Student: The target is a DUF1818 domain-containing protein from Synechococcales: MQAEGAGWRLAVDPSRDGYQALIGGEGWAIELSLEELASLSALCVRLQEQHLAIADQLMAEEVIEIALERGPWWLELSGDRERWGLRFVLSSPNGRGAEGMWQPPASGELCLALAKAGSF

The starting antibody Fv is: VH: QVQLVQSGAEVKKPGASVKVSCKAFGYTFTVFLMHWVRQAPGQGLEWVGWIDPKNGETNYAQKFQGRVTMTRDTSISTAYMELSRLRSDDTAVYYCARGGLKNSRFIIWGQGTMVTVSS VL: DIQMTQSPSSVSASVGDRVTIACRASESVRFSLNWYQQRPGKAPQLLIYAIKFLKSGVPSRFSGSGSGTDFTLTINSLQPEDFATYYCQQIRNYPLTFGGGTKLEIK

The predicted pose of the binder on its target:
Amino acid sequence: MQAEGAGWRLAVDPSRDGYQALIGGEGWAIELSLEELASLSALCVRLQEQHLAIADQLMAEEVIEIALERGPWWLELSGDRERWGLRFVLSSPNGRGAEGMWQPPASGELCLALAKAGSF
Amino acid sequence: QVQLVQSGAEVKKPGASVKVSCKAFGYTFTVFLMHWVRQAPGQGLEWVGWIDPKNGETNYAQKFQGRVTMTRDTSISTAYMELSRLRSDDTAVYYCARGGLKNSRFIIWGQGTMVTVSS
Amino acid sequence: DIQMTQSPSSVSASVGDRVTIACRASESVRFSLNWYQQRPGKAPQLLIYAIKFLKSGVPSRFSGSGSGTDFTLTINSLQPEDFATYYCQQIRNYPLTFGGGTKLEIK
């Protein structure tokens, strides 16, 4: 499975040992295990739900930040009621780490792709 | 402009109560938790608790449970902290601080209210 | 309760120096570690959140690092406005707790 757009990409090959997935942005990419990918996908869903739950209550120029943790991830949604980005830190148990971000609209497009990838 | 404006300094005797106000400007008051943090002269920061302005729910640090009451008036975007049975070691600057949506990242602080408890 | 221990309690330094401040948690706080700066007579101001991310407007001479229980705030090329007290804060568990503070004084 492979998907990409401006500023984001996602690849999943369940048959690989070790790291079955790849996510990336502009000029960067990191490999993930399926467990790491699933945790990221769950966080994307949770952040979007929390943003949606309050978006209508915000003033037009009001900017918010929502951060959640799941497994090795720290993931933050930041933006206004309409446009938002994502920032992450990955800290795996084996000491492997990464950090990065997706600006809108890449952030939302990646979240959609992650949700579709969960049908594997 | 987002800001928190607190009521003025208070001088109280031991055994009395004090109620400090914190008025919010420039953001949606009911969306974010309001925290209270105190600082005794020359000392560090101590978390007192929070109130959820939407529904009035509170969470107090155990050492203040039974003596602190946090309330709010959403019609004037104002939070209150009342501390009863004051002791000399309650002398401190009391700050209100707005947390983030689901985190306690204190980006916006009030200017502080000095409460002096002396006999 | 999670205890936060800062060291040193005070530091004397000159403009242009590099300063490091340590913060240790009594149990893992994972990513839930913030740093605040407090100038004399002022409210604290958020400097760094989630261990390493600078709040908007904070100069790049500030950096945070660490993981789990051990954290460091670093100030490179100290400026006159950096003389203040610095606090770490954990937001992993209630009650929220702060370190005891590190006062940075001009030499």

How does it sit?

Tutor: Structures and binding effects here are all computed, not measured. H: and L: mark the antibody chains, each numbered sequentially; target residues have no prefix. Heavy-chain loops cover I54, I64 and I66, while H:R105 pairs with E65 and E76. Light-chain aromatics surround W74, and L:R30, L:S32 and L:R92 converge on E69.

Student: What does the first round, H:G26V/H:T28W/H:V31Y, do?

Tutor: It scores far below the start. In CDR-H1, H:T28 originally hydrogen-bonds to E62 and the Q57 backbone, while the other two only graze the target. Added bulk may disrupt this, but the variant cannot be placed reliably.

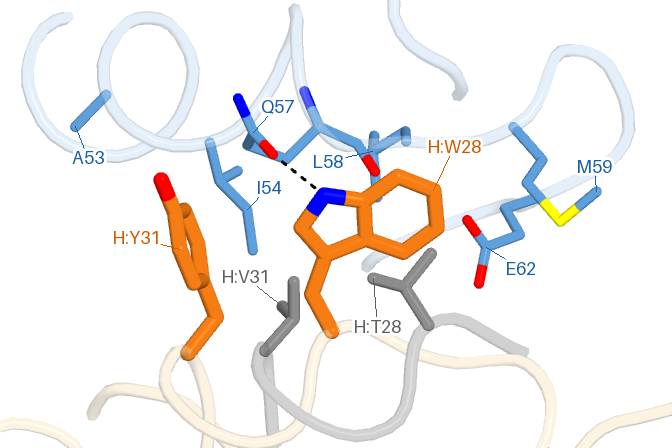
H:T28W/H:V31Y near Q57 and E62, with old side chains gray, new ones orange and target residues blue. Each close-up shows one of several predicted models, with close polar atoms joined by dashes; the text follows the consensus of the predictions, so the two can differ.

Student: And L:F31K?

Tutor: The predicted effect is strongly negative. This CDR-L1 phenylalanine rests against E69, P72, W73, W74, V89 and S91. Lysine yields no dependable pose; its charge probably suits this largely nonpolar patch poorly.

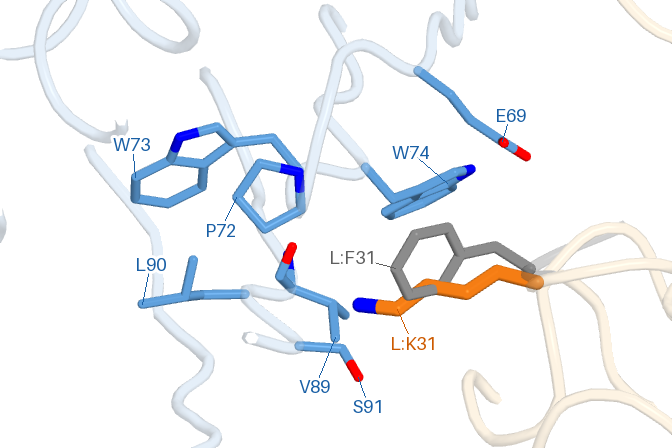
L:F31K overlaid on the earlier pose, near W73, W74 and V89.

Student: What about L:R30H/L:F31L/L:R92N?

Tutor: It scores far below the incumbent, still the starting design. Both arginines that pair with E69 go, along with the ring against W74. The new placement is uncertain, and no single mutation can be blamed.

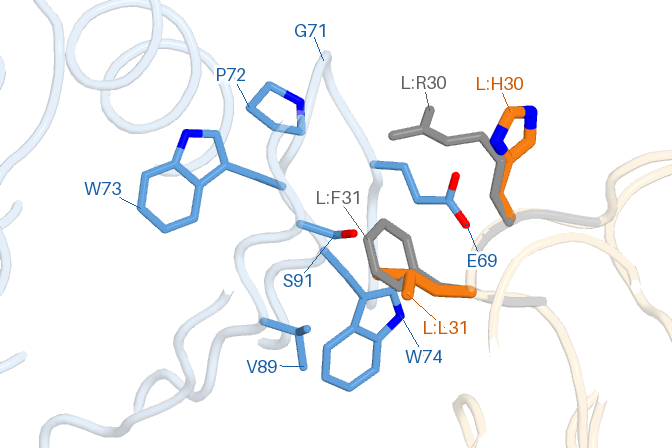
L:R30H/L:F31L overlaid on the earlier pose, near E69, G71 and W74.

Student: How does H:L101Y fare?

Tutor: It scores above the start and becomes the incumbent. In CDR-H3, tyrosine keeps leucine's contacts with I54 and I66 and adds I64, perhaps covering that hydrophobic patch better. Elsewhere, H:V31 settles against I54 and H:K54 hydrogen-bonds to Q57, while H:K102 leaves Q50.

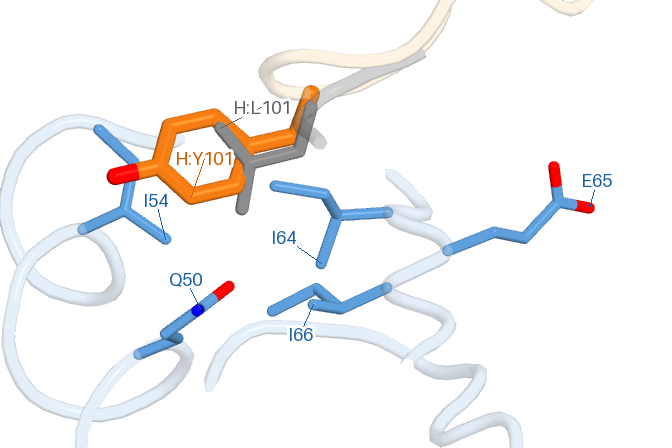
H:L101Y with I54, I64 and I66.

Student: What happens with L:Y49A?

Tutor: The predicted effect is negative. This framework tyrosine lies against W74 and hydrogen-bonds to E76 and R87; alanine holds none of them. H:R105 also ends up near R87, where like charges may repel.

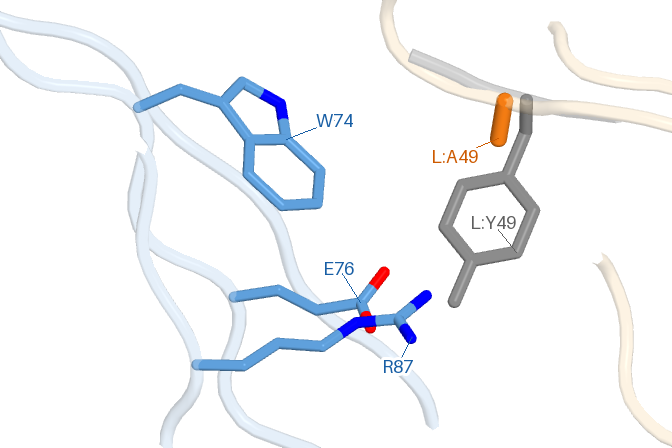
L:Y49A with W74, E76 and R87.

Student: And H:V31N/H:N55K/H:Y101G?

Tutor: That round falls far below the incumbent. Beforehand, H:V31 touches I54 and L58, H:Y101 covers the isoleucines, and H:N55 has no lasting contact. Lost hydrophobic packing is a plausible cause, though no trustworthy pose emerges.

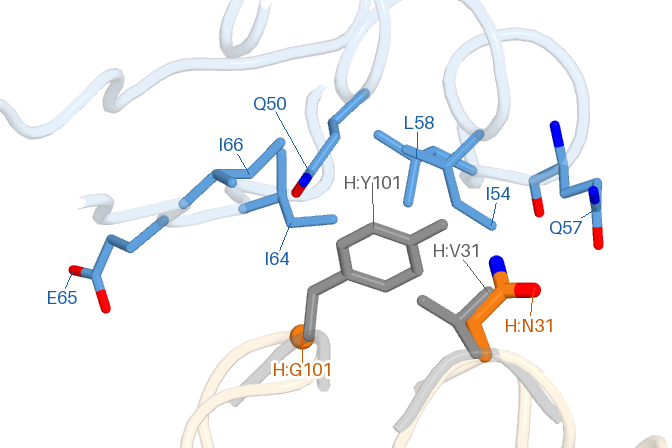
H:V31N/H:Y101G overlaid on the earlier pose, near I54, L58, I64 and I66.

Student: What comes of L:R30S/L:F31L/L:Y49D?

Tutor: A large negative effect is predicted. Serine trades the E69 salt bridge for a hydrogen bond, and leucine retains only W74 from phenylalanine's patch. Aspartate pairs with R87 but sits near the equally negative E76. L:K52 also loses its E99 salt bridge. Any of these could contribute.

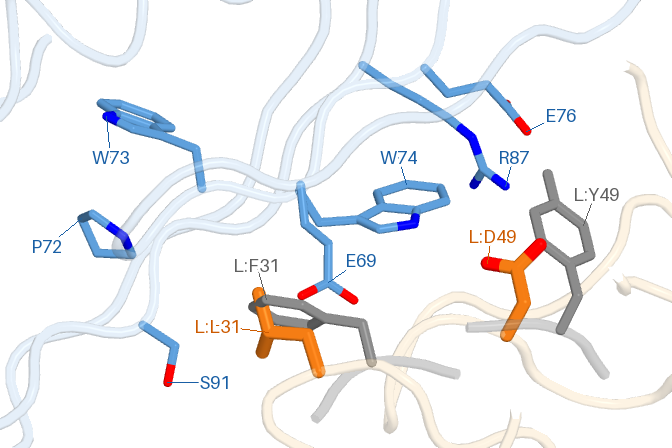
L:F31L/L:Y49D with W74, E76 and R87.

Student: How about H:Y27F/H:Y101Q/L:F31Y?

Tutor: It scores below the incumbent. Either ring at H:27 just brushes M59 and E62. Glutamine keeps I54 but gives up I64 and I66. L:Y31 holds W74 and V89 and hydrogen-bonds to S91, but loses E69 and W73. Thinner packing on either patch may be responsible.

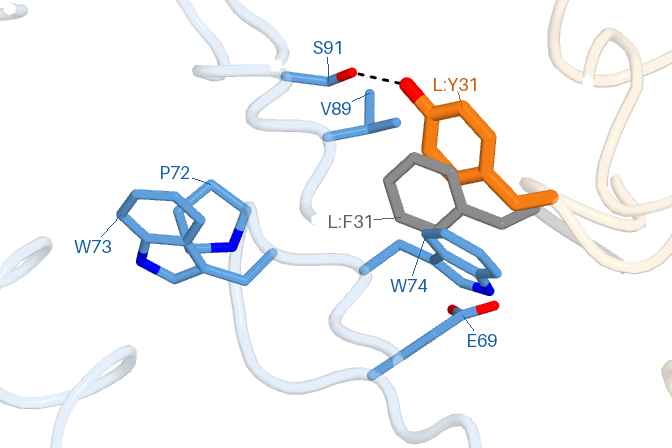
L:F31Y with W73, W74, V89 and S91.

Student: And H:N55S/H:Y101I/H:N103D?

Tutor: The predicted effect is positive, so all three carry forward. Isoleucine meets I54 and I66, though not I64. H:55 stays clear of the target, and H:103 shifts from skimming E65 to skimming A67. Meanwhile, H:K102 gains packing against Q50 and I66, and H:T28 bonds to the Q57 backbone. The loops may seat better, but the credit cannot be divided.

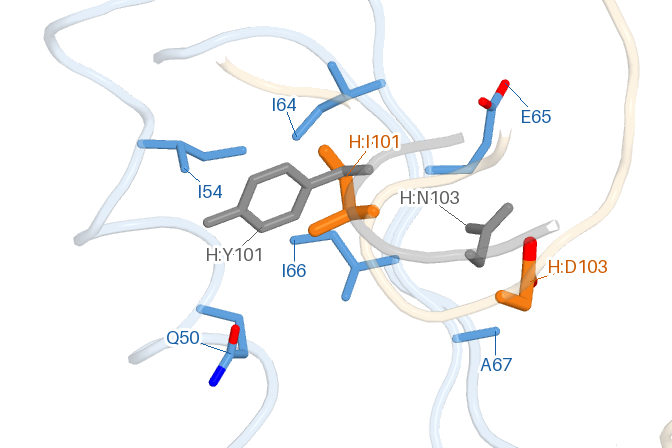
H:Y101I/H:N103D with I54, E65, I66 and A67.

Student: What does H:R105S/L:R30S/L:R92T do?

Tutor: It lands far below the new incumbent. H:R105's salt bridge to E76 disappears, as do both light-chain bridges to E69, with only a hydrogen bond from L:S30 to E69 in exchange. This suggests that these glutamates favor positive partners.

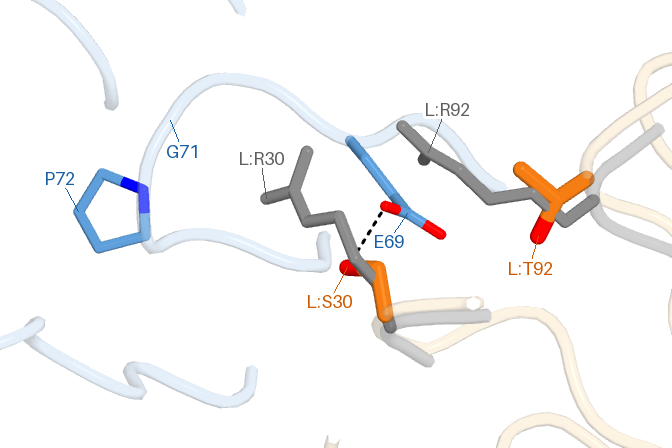
L:R30S/L:R92T with E69 and G71.

Student: And H:K102L?

Tutor: The predicted effect is negative. Leucine lies against Q50, I66 and L68 as lysine does, but lacks its hydrogen bond to Q50, and H:F32 loses I64. Although H:R105 gains a bridge to E65, the site seems to prefer a long chain with a polar tip.

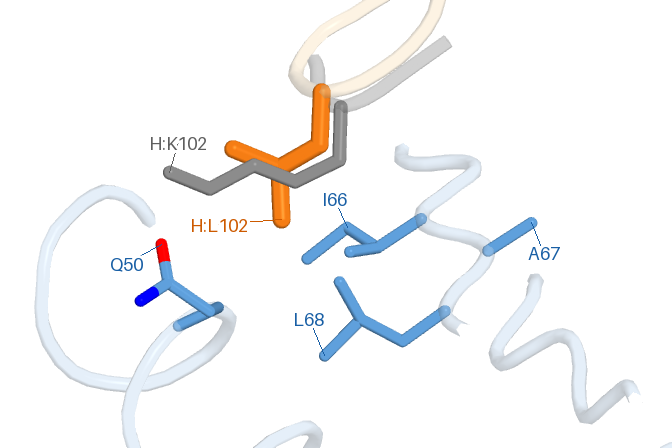
H:K102L with Q50, I66 and L68.

Student: How does H:I107D do?

Tutor: It scores above the incumbent and replaces it. This CDR-H3 isoleucine hardly reaches E65, and aspartate makes no persistent contact. H:T28 gains packing against Q57, while H:I101 loses I54. The contacts do not explain the improvement.

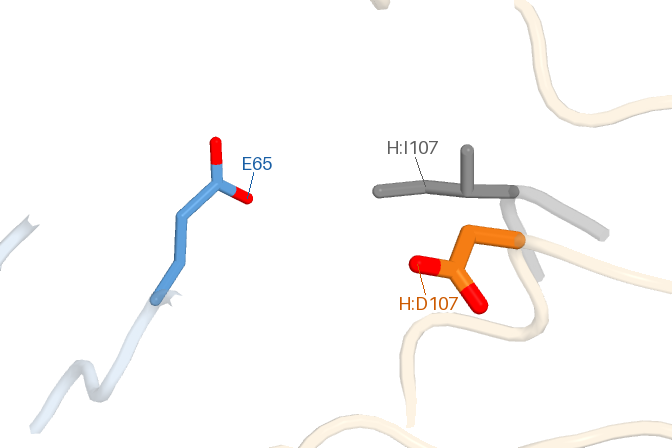
H:I107D with E65.

Student: What about L:S32Y?

Tutor: The prediction is strongly negative. The small CDR-L1 serine hydrogen-bonds to E69. Tyrosine may be too bulky there, but without a reliable pose that remains an inference.

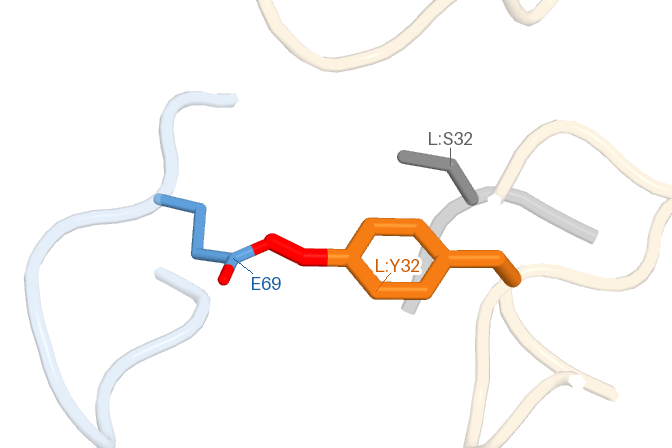
L:S32Y with E69.

Student: And H:F32Y/H:K102L/H:D103N?

Tutor: This scores below the incumbent. H:32 still meets I64, H:102 still meets Q50, I66 and L68, and H:103 still grazes A67. H:V31 loses L58, while H:T30 gains a hydrogen bond to Q57. These shifts explain little, although H:K102L also scores lower on its own.

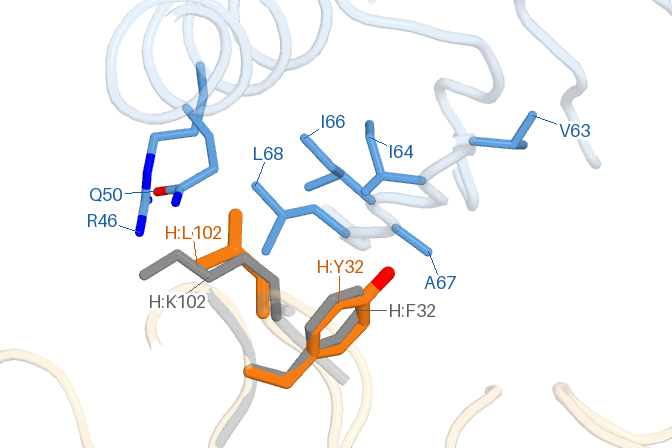
H:F32Y/H:K102L with Q50, I64, I66 and L68.

Student: Which design is best overall?

Tutor: The one carrying H:N55S/H:L101I/H:N103D/H:I107D, which scores far above the start and has a confidently predicted interface: VH: QVQLVQSGAEVKKPGASVKVSCKAFGYTFTVFLMHWVRQAPGQGLEWVGWIDPKSGETNYAQKFQGRVTMTRDTSISTAYMELSRLRSDDTAVYYCARGGIKDSRFDIWGQGTMVTVSS VL: DIQMTQSPSSVSASVGDRVTIACRASESVRFSLNWYQQRPGKAPQLLIYAIKFLKSGVPSRFSGSGSGTDFTLTINSLQPEDFATYYCQQIRNYPLTFGGGTKLEIK

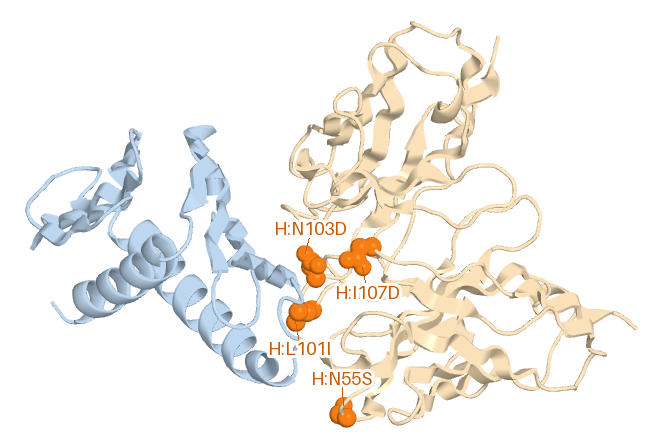
The final complex, with the target pale blue, the binder pale orange and side chains differing from the start as orange spheres.

Student: So what does this target want?

Tutor: The predictions favor aromatics around W74, with phenylalanine at L:31 and tyrosine at L:49. They favor arginines at L:30 and L:92 and a small serine at L:32 facing E69, plus arginine at H:105 facing E65 and E76, though the arginines are only changed in groups.

Around the target's isoleucines, they favor a sizeable hydrophobic residue at H:101, isoleucine or tyrosine, beside lysine at H:102. The best design also keeps H:V31 and H:F32 for packing and H:T28 for hydrogen bonds, and prefers aspartate to isoleucine at H:107.

They weigh against trimming those aromatics, stripping the glutamates of their positive partners, placing leucine at H:102, or swapping small contact residues for bulky rings.